# Designing a minibinder against ThiS

ThiS is a small sulfur carrier in thiamine biosynthesis, and this one came from Spirochaetota. Its binding site spanned strands and neighbouring loops, combining isoleucines, a glutamate and exposed backbone groups.

Target sequence: MRLKMNIKVNGEIIEIEENLSLIQFLQNKNIPEKKIIIEKNKTILSDLNAFLKEGDVLEIIRLVGGG

Starting binder, 93 residues: SKPDRIEAAAEEFVEKVREGPDDLREIREGPVQELADDLREVVGGDPRLDRLLEATANAPSHQDLTRPFARVLAHLGVPSAQEILAELNRIFQ

A model of the two together, with the target as the first chain:
Amino acid sequence: MRLKMNIKVNGEIIEIEENLSLIQFLQNKNIPEKKIIIEKNKTILSDLNAFLKEGDVLEIIRLVGGG
Amino acid sequence: SKPDRIEAAAEEFVEKVREGPDDLREIREGPVQELADDLREVVGGDPRLDRLLEATANAPSHQDLTRPFARVLAHLGVPSAQEILAELNRIFQ
């Protein structure tokens, strides 16, 4: 049985498993990592293997156009 | 093409920051202005781009510079945006 924690994503609080990495979170949501920019706690992330923590605030910014 | 020129301008900006001094004022007055000129020439009149470039040019810290720059890349749909930002973060560490 896995413990749960809360994070905030684009203003919405959601419940996720503890010890979930950012890349795993994106995969679970079917979000292609190449089509977004991610800000965690007001810092642009460059390492998607980082683990998420209780209370993390994510802003997921979709790339526009993709021309 | 337009998308290639936009991506090249963003990559050139990061390269200029890598090669130049660490002084934030010099980054804002040199490489940021060159980036802004290049992007405005390619894109033309775009009020949102102008606001984001102004925010980048007035950033009070390296971290505050990266955020509006990221929004420029997102707004323009730059495919390599995450790779470009990863390199900039590495430089500012």

The binder met the site mainly through helices 4 and 5. Each design was made from the best so far, the incumbent, and its mutations were kept only if it took over. Every gain, loss or tie described here was estimated by computation, as were the structures, and none was measured.

## Gln82Ala

Gln82Ala, in helix 5, was expected to reduce affinity. The glutamine had rested against target Ile36 and hydrogen-bonded to its backbone. Alanine's side chain cannot make that bond, and the design had no reliable binding pose.

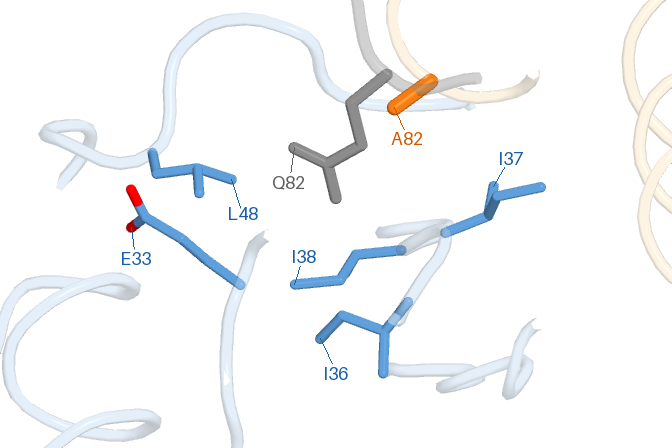
Gln82Ala near target Ile36 and Ile37, with the old side chain gray, the new one orange and target residues blue. These views use one predicted model apiece and draw its polar contacts as dashes; the text goes by what most predictions agree on, which may be fewer bonds.

## Gln82Asp

Expected affinity also fell with Gln82Asp, and the pose was uncertain. Aspartate is shorter than glutamine and lacks its hydrogen-bond donor, so it may have been unable to engage the backbone of target Ile36.

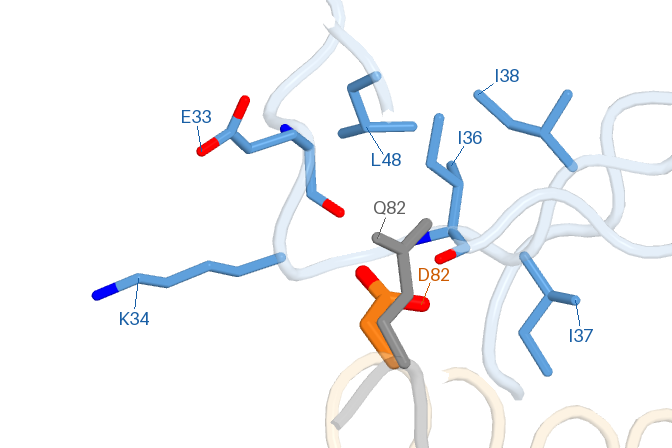
Gln82Asp, laid onto the incumbent's pose, near target Glu33 and Ile36.

## Thr66Asn, His75Val and Ala81Met

Together, Thr66Asn, His75Val and Ala81Met were expected to reduce affinity. Binder Thr66 had touched target Ile44, His75 had grazed Val64, and Ala81 had sat against Ile37. Methionine may have crowded Ile37, but no dependable pose emerged, and no mutation could be singled out.

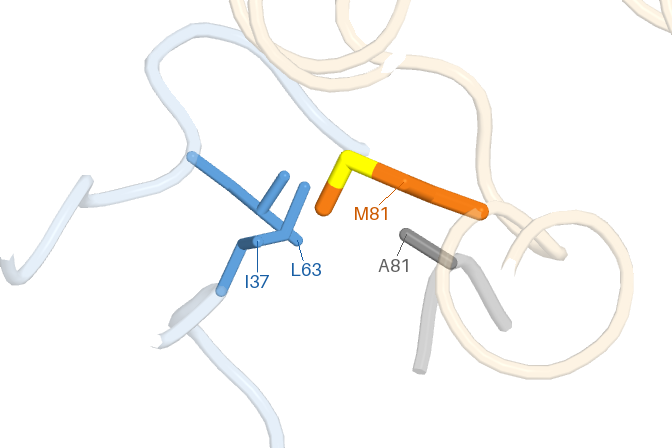
Ala81Met beside target Ile37 and Leu63.

## Arg67Gln

Arg67Gln, in helix 4, reduced predicted affinity. Arginine had formed a salt bridge with target Glu39, which neutral glutamine cannot do. That loss may explain why the binder's placement became uncertain.

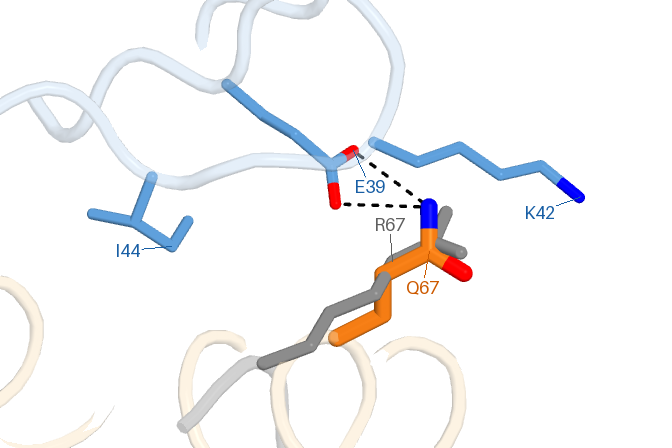
Arg67Gln near target Glu39, Lys42 and Ile44.

## Pro3Leu, Arg71Tyr and Gly77Met

Reduced affinity was expected from Pro3Leu, Arg71Tyr and Gly77Met combined. Binder Pro3 had lacked a stable contact, but Arg71 had leaned on target Ile61, and Gly77 had shared a backbone hydrogen bond with target Val64. Replacing glycine may have strained that loop, though the unresolved pose left the cause open.

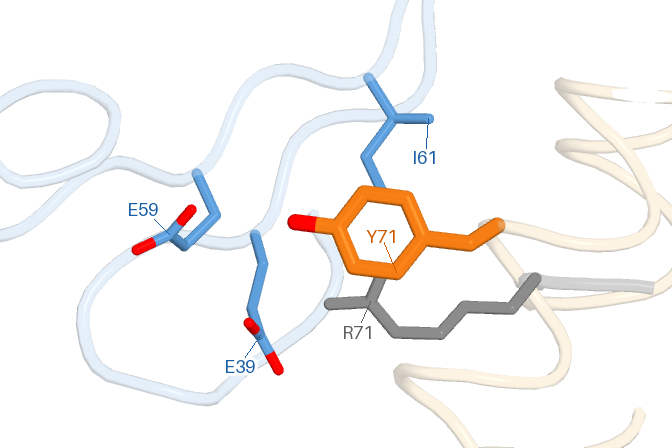
Arg71Tyr near target Glu39, Glu59 and Ile61.

## Ala74Gln

Ala74Gln was expected to reduce affinity. This helix 4 alanine had bonded backbone to backbone with target Val64. Such a close approach may leave little room for glutamine, and the design could not be placed reliably.

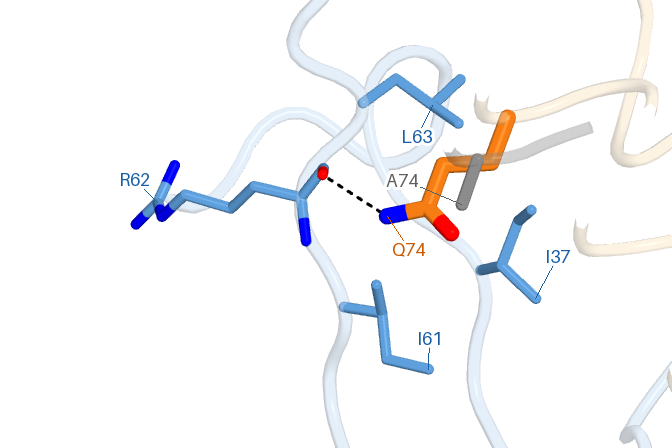
Ala74Gln near target Ile61, Arg62 and Leu63.

## Leu85Phe

With Leu85Phe, predicted affinity dropped. Leucine had reached from helix 5 to target Ile37 and Ile44, whereas the mutant had no clear pose. Phenylalanine is also hydrophobic, so its larger, rigid shape was the likelier problem.

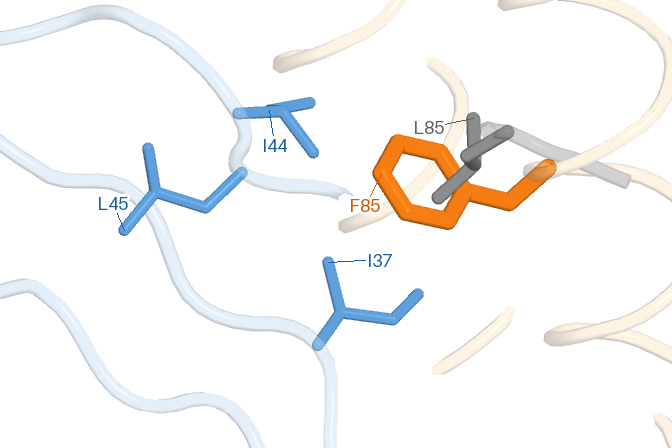
Leu85Phe beside target Ile37, Ile44 and Leu45.

## Pro68Lys

Pro68Lys was expected to enhance affinity greatly, and this design became the incumbent. Neither residue made steady contact with the target, but new contacts appeared elsewhere: binder Arg67 met target Lys42, Ala70 met Ile37, and Asn89 hydrogen-bonded to Ser46.

Proline lacks the backbone hydrogen that helices use for bonding. Replacing it plausibly let helix 4 settle into a shape that better presented its neighbours to the target.

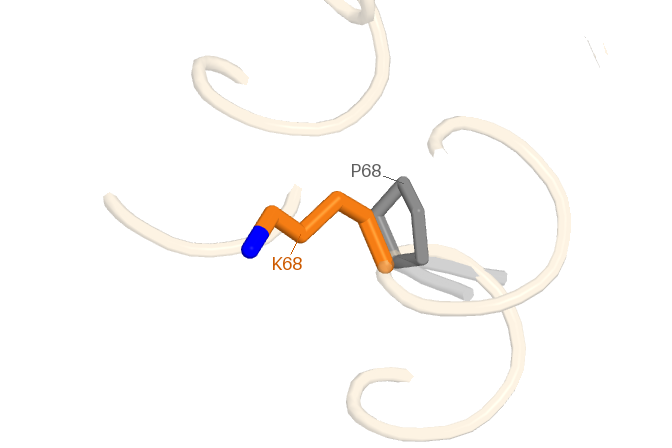
Pro68Lys, with no target residue close enough to draw.

## Asn89Tyr

Asn89Tyr sharply reduced expected affinity. From helix 5, asparagine had hydrogen-bonded to target Ser46 and the backbone of Ile44. Tyrosine's bulky ring probably could not reproduce that geometry, and no convincing pose was found.

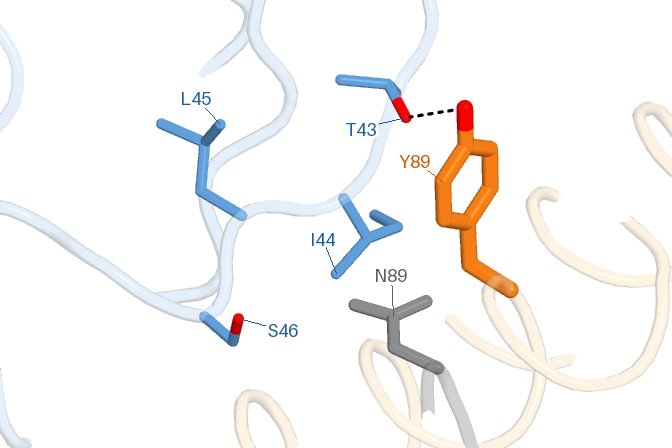
Asn89Tyr near target Thr43, Ile44 and Ser46.

## Arg25Lys, Ser61Asp and Phe92Leu

Arg25Lys, Ser61Asp and Phe92Leu were jointly expected to reduce affinity. None of these positions consistently touched the target before or after. Yet binder Ala81 lost target Ile37, and Asn89 lost its bond to Ser46, suggesting an indirect effect of unclear origin.

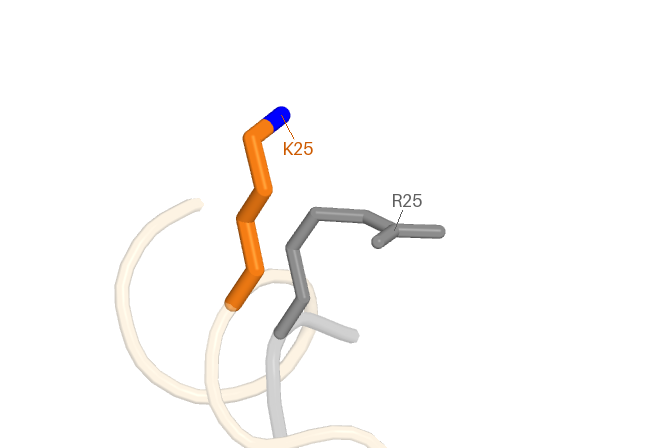
Arg25Lys, with no target residue within drawing range.

## Ala70Glu

A large reduction in affinity was predicted for Ala70Glu. The helix 4 alanine had nestled against target Ile37 and Ile44. Glutamate would likely force both bulk and charge onto that hydrophobic patch, and the pose became uncertain.

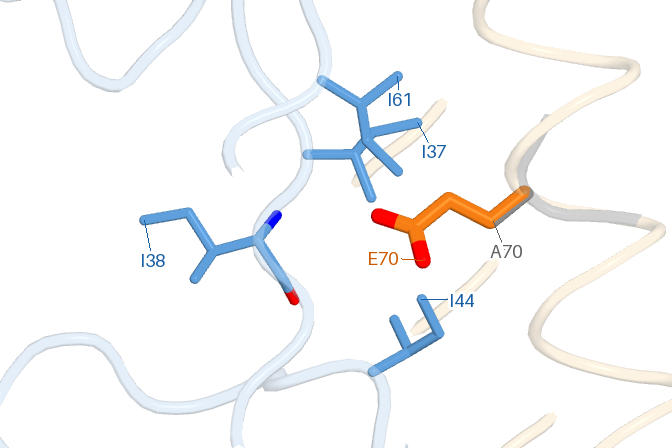
Ala70Glu, laid onto the incumbent's pose, near target Ile37, Ile44 and Ile61.

## Arg67Thr

Arg67Thr was expected to reduce affinity steeply. Threonine hydrogen-bonded to target Glu39 but gave up arginine's salt bridge and its packing against Glu39 and Lys42. A short, neutral partner was apparently a poor substitute.

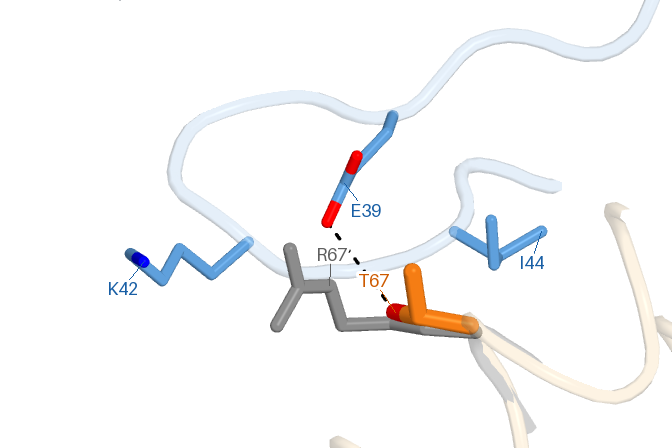
Arg67Thr near target Glu39 and Lys42.

## Gln63His, Gly77Tyr and Ala86Leu

Combining Gln63His, Gly77Tyr and Ala86Leu greatly reduced predicted affinity. In helix 4, Gln63 had lain against target Lys42, hydrogen-bonding to its backbone and to Thr43. Histidine only brushed that region.

Binder Tyr77 and Leu86 reached target Gly65 and Ile37, respectively, and other contacts formed with Ile61 and Leu63. However, binder Ala70 lost Ile37 and Ile44, and Arg67 lost Lys42. The new packing apparently failed to repay these losses.

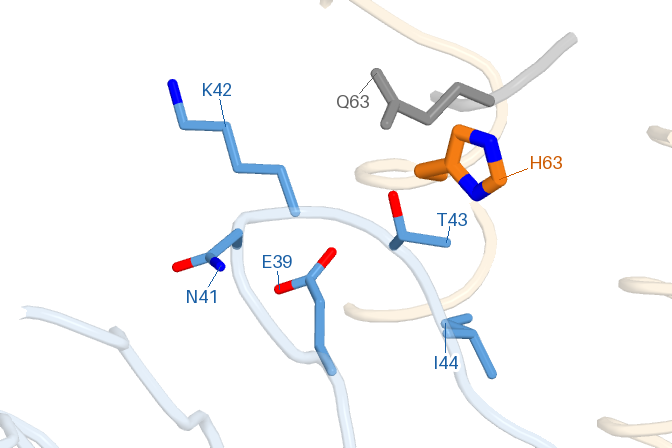
Gln63His near target Glu39, Lys42 and Thr43.

## Ala9Ile, Gly20Asn and Gly45Asp

Ala9Ile, Gly20Asn and Gly45Asp left expected affinity essentially unchanged and were not kept. These positions, in helix 1 and the loops, had no lasting target contact in either design.

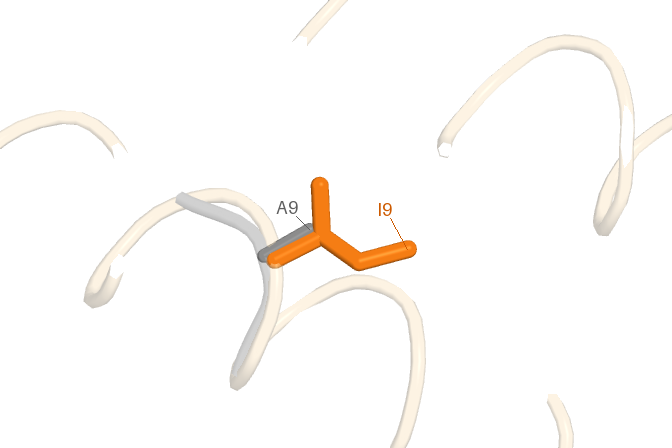
Ala9Ile, with no target residue near enough to show.

## Asp38Asn

Asp38Asn was predicted to be about neutral for affinity, so the incumbent stayed. Neither side chain engaged the target from helix 2. Binder Ala81 lost its contact with target Ile37 at no evident cost.

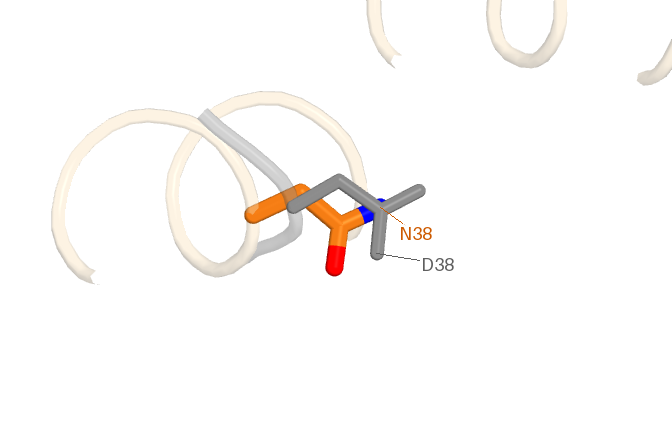
Asp38Asn, too far from the target for any of its residues to appear.

## Gln63Arg

Gln63Arg was expected to enhance affinity and joined Pro68Lys in the incumbent. Arginine lay against target Lys42 and Thr43 without glutamine's hydrogen bonds, while binder Ala81 lost Ile37. These contacts do not readily explain the gain, although a positive charge near target Glu39 may have helped.

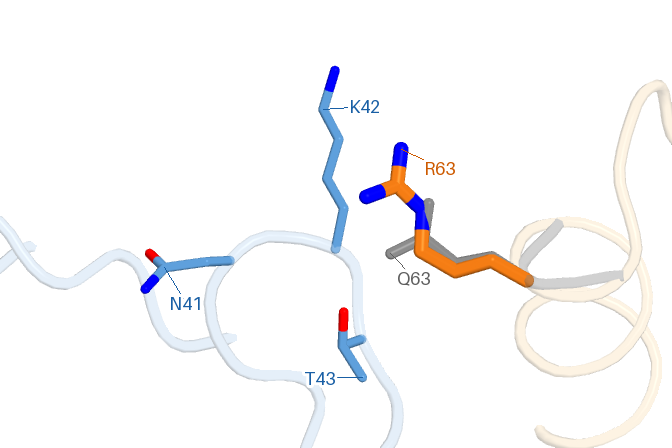
Gln63Arg beside target Asn41, Lys42 and Thr43.

## Arg67Lys

Expected affinity plunged with Arg67Lys. Lysine kept the charge but yielded no trustworthy pose. Together with the glutamine and threonine results, this suggested that pairing with target Glu39 depended on arginine's reach and broad guanidinium group.

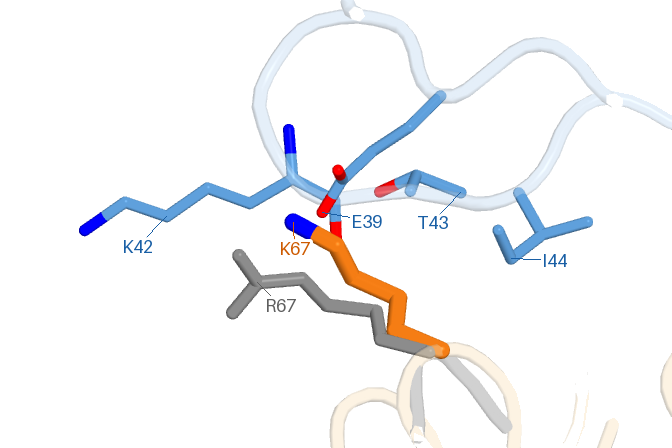
Arg67Lys, laid onto the incumbent's pose, near target Glu39 and Lys42.

## Asn89Gln

Asn89Gln was expected to reduce affinity. Glutamine kept the backbone bond to target Ile44 and added packing there, but lost the bond to Ser46. Binder Arg63 also parted from target Thr43. The longer amide seemed to fit these surroundings less well.

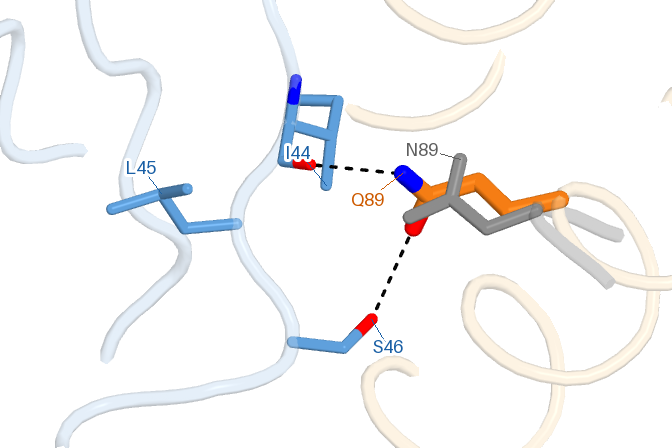
Asn89Gln beside target Ile44, Leu45 and Ser46.

## Thr66Val, Ala86Tyr and Asn89Gln

As a set, Thr66Val, Ala86Tyr and Asn89Gln were expected to enhance affinity, and all were kept. Where Ala86 had skimmed target Ser46, tyrosine rested on both Ile44 and Ser46. Binder Gln89 lost the Ser46 bond but contacted target Thr43 and Ile44, retaining the backbone bond. Val66 touched Ile44 more lightly than threonine had.

The pose shifted too. Binder Arg63 gained a salt bridge to target Glu39, Ala81 regained Ile37, and Gln82 bonded to the backbone of Ile38. Meanwhile, Arg63 lost its packing against Thr43, as did Arg67 against Glu39 and Lys42.

Since Asn89Gln alone had reduced predicted affinity, the gain presumably needed one or both of its companions. Tyr86 is a plausible contributor, but it was never tested alone.

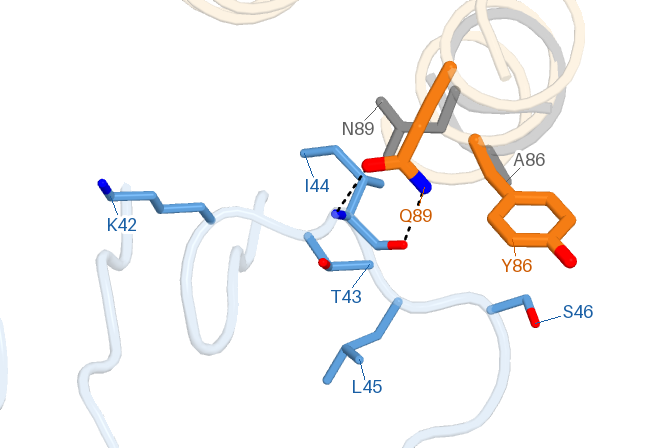
Asn89Gln and Ala86Tyr near target Thr43, Ile44 and Ser46, with the old binder laid onto the new pose.

## The best design

The best design carried Gln63Arg, Thr66Val, Pro68Lys, Ala86Tyr and Asn89Gln. Its interface was confidently modelled, and its expected affinity was far above that of the starting binder.

Final sequence: SKPDRIEAAAEEFVEKVREGPDDLREIREGPVQELADDLREVVGGDPRLDRLLEATANAPSHRDLVRKFARVLAHLGVPSAQEILYELQRIFQ

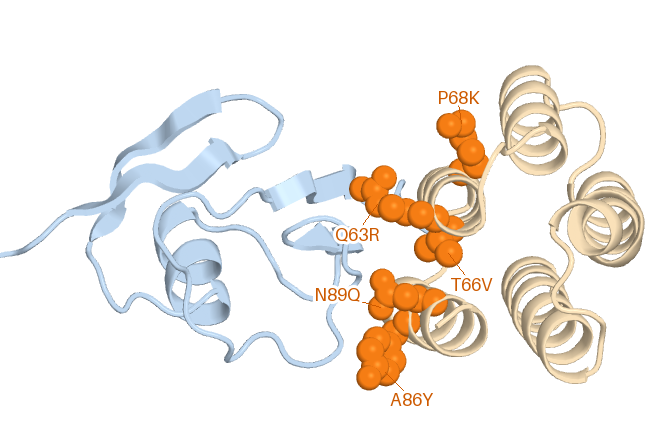
The final complex, with the target pale blue, the binder pale orange and the mutated side chains as orange spheres.

## What ThiS wants from a binder

The predictions favor compact hydrophobic side chains over target Ile37 and Ile44: alanine at binder positions 70 and 81, and leucine at 85. They favor arginines at 63 and 67 to pair with target Glu39, with even lysine falling short at 67. Binder Arg71 covered target Ile61, though its role was never isolated.

Bonds to the target's backbone complete the preferred interface, through a small Ala74 at Val64, Gln82 at Ile38 and Leu45, and an amide at position 89 facing Ile44. Glutamine was favored at 89 only alongside Val66 and Tyr86. Away from direct contact, lysine suited position 68 much better than proline.

The predictions argue against a long acidic side chain at 70, extra bulk at 74, shortening residue 82, and aromatic rings at 85 or 89.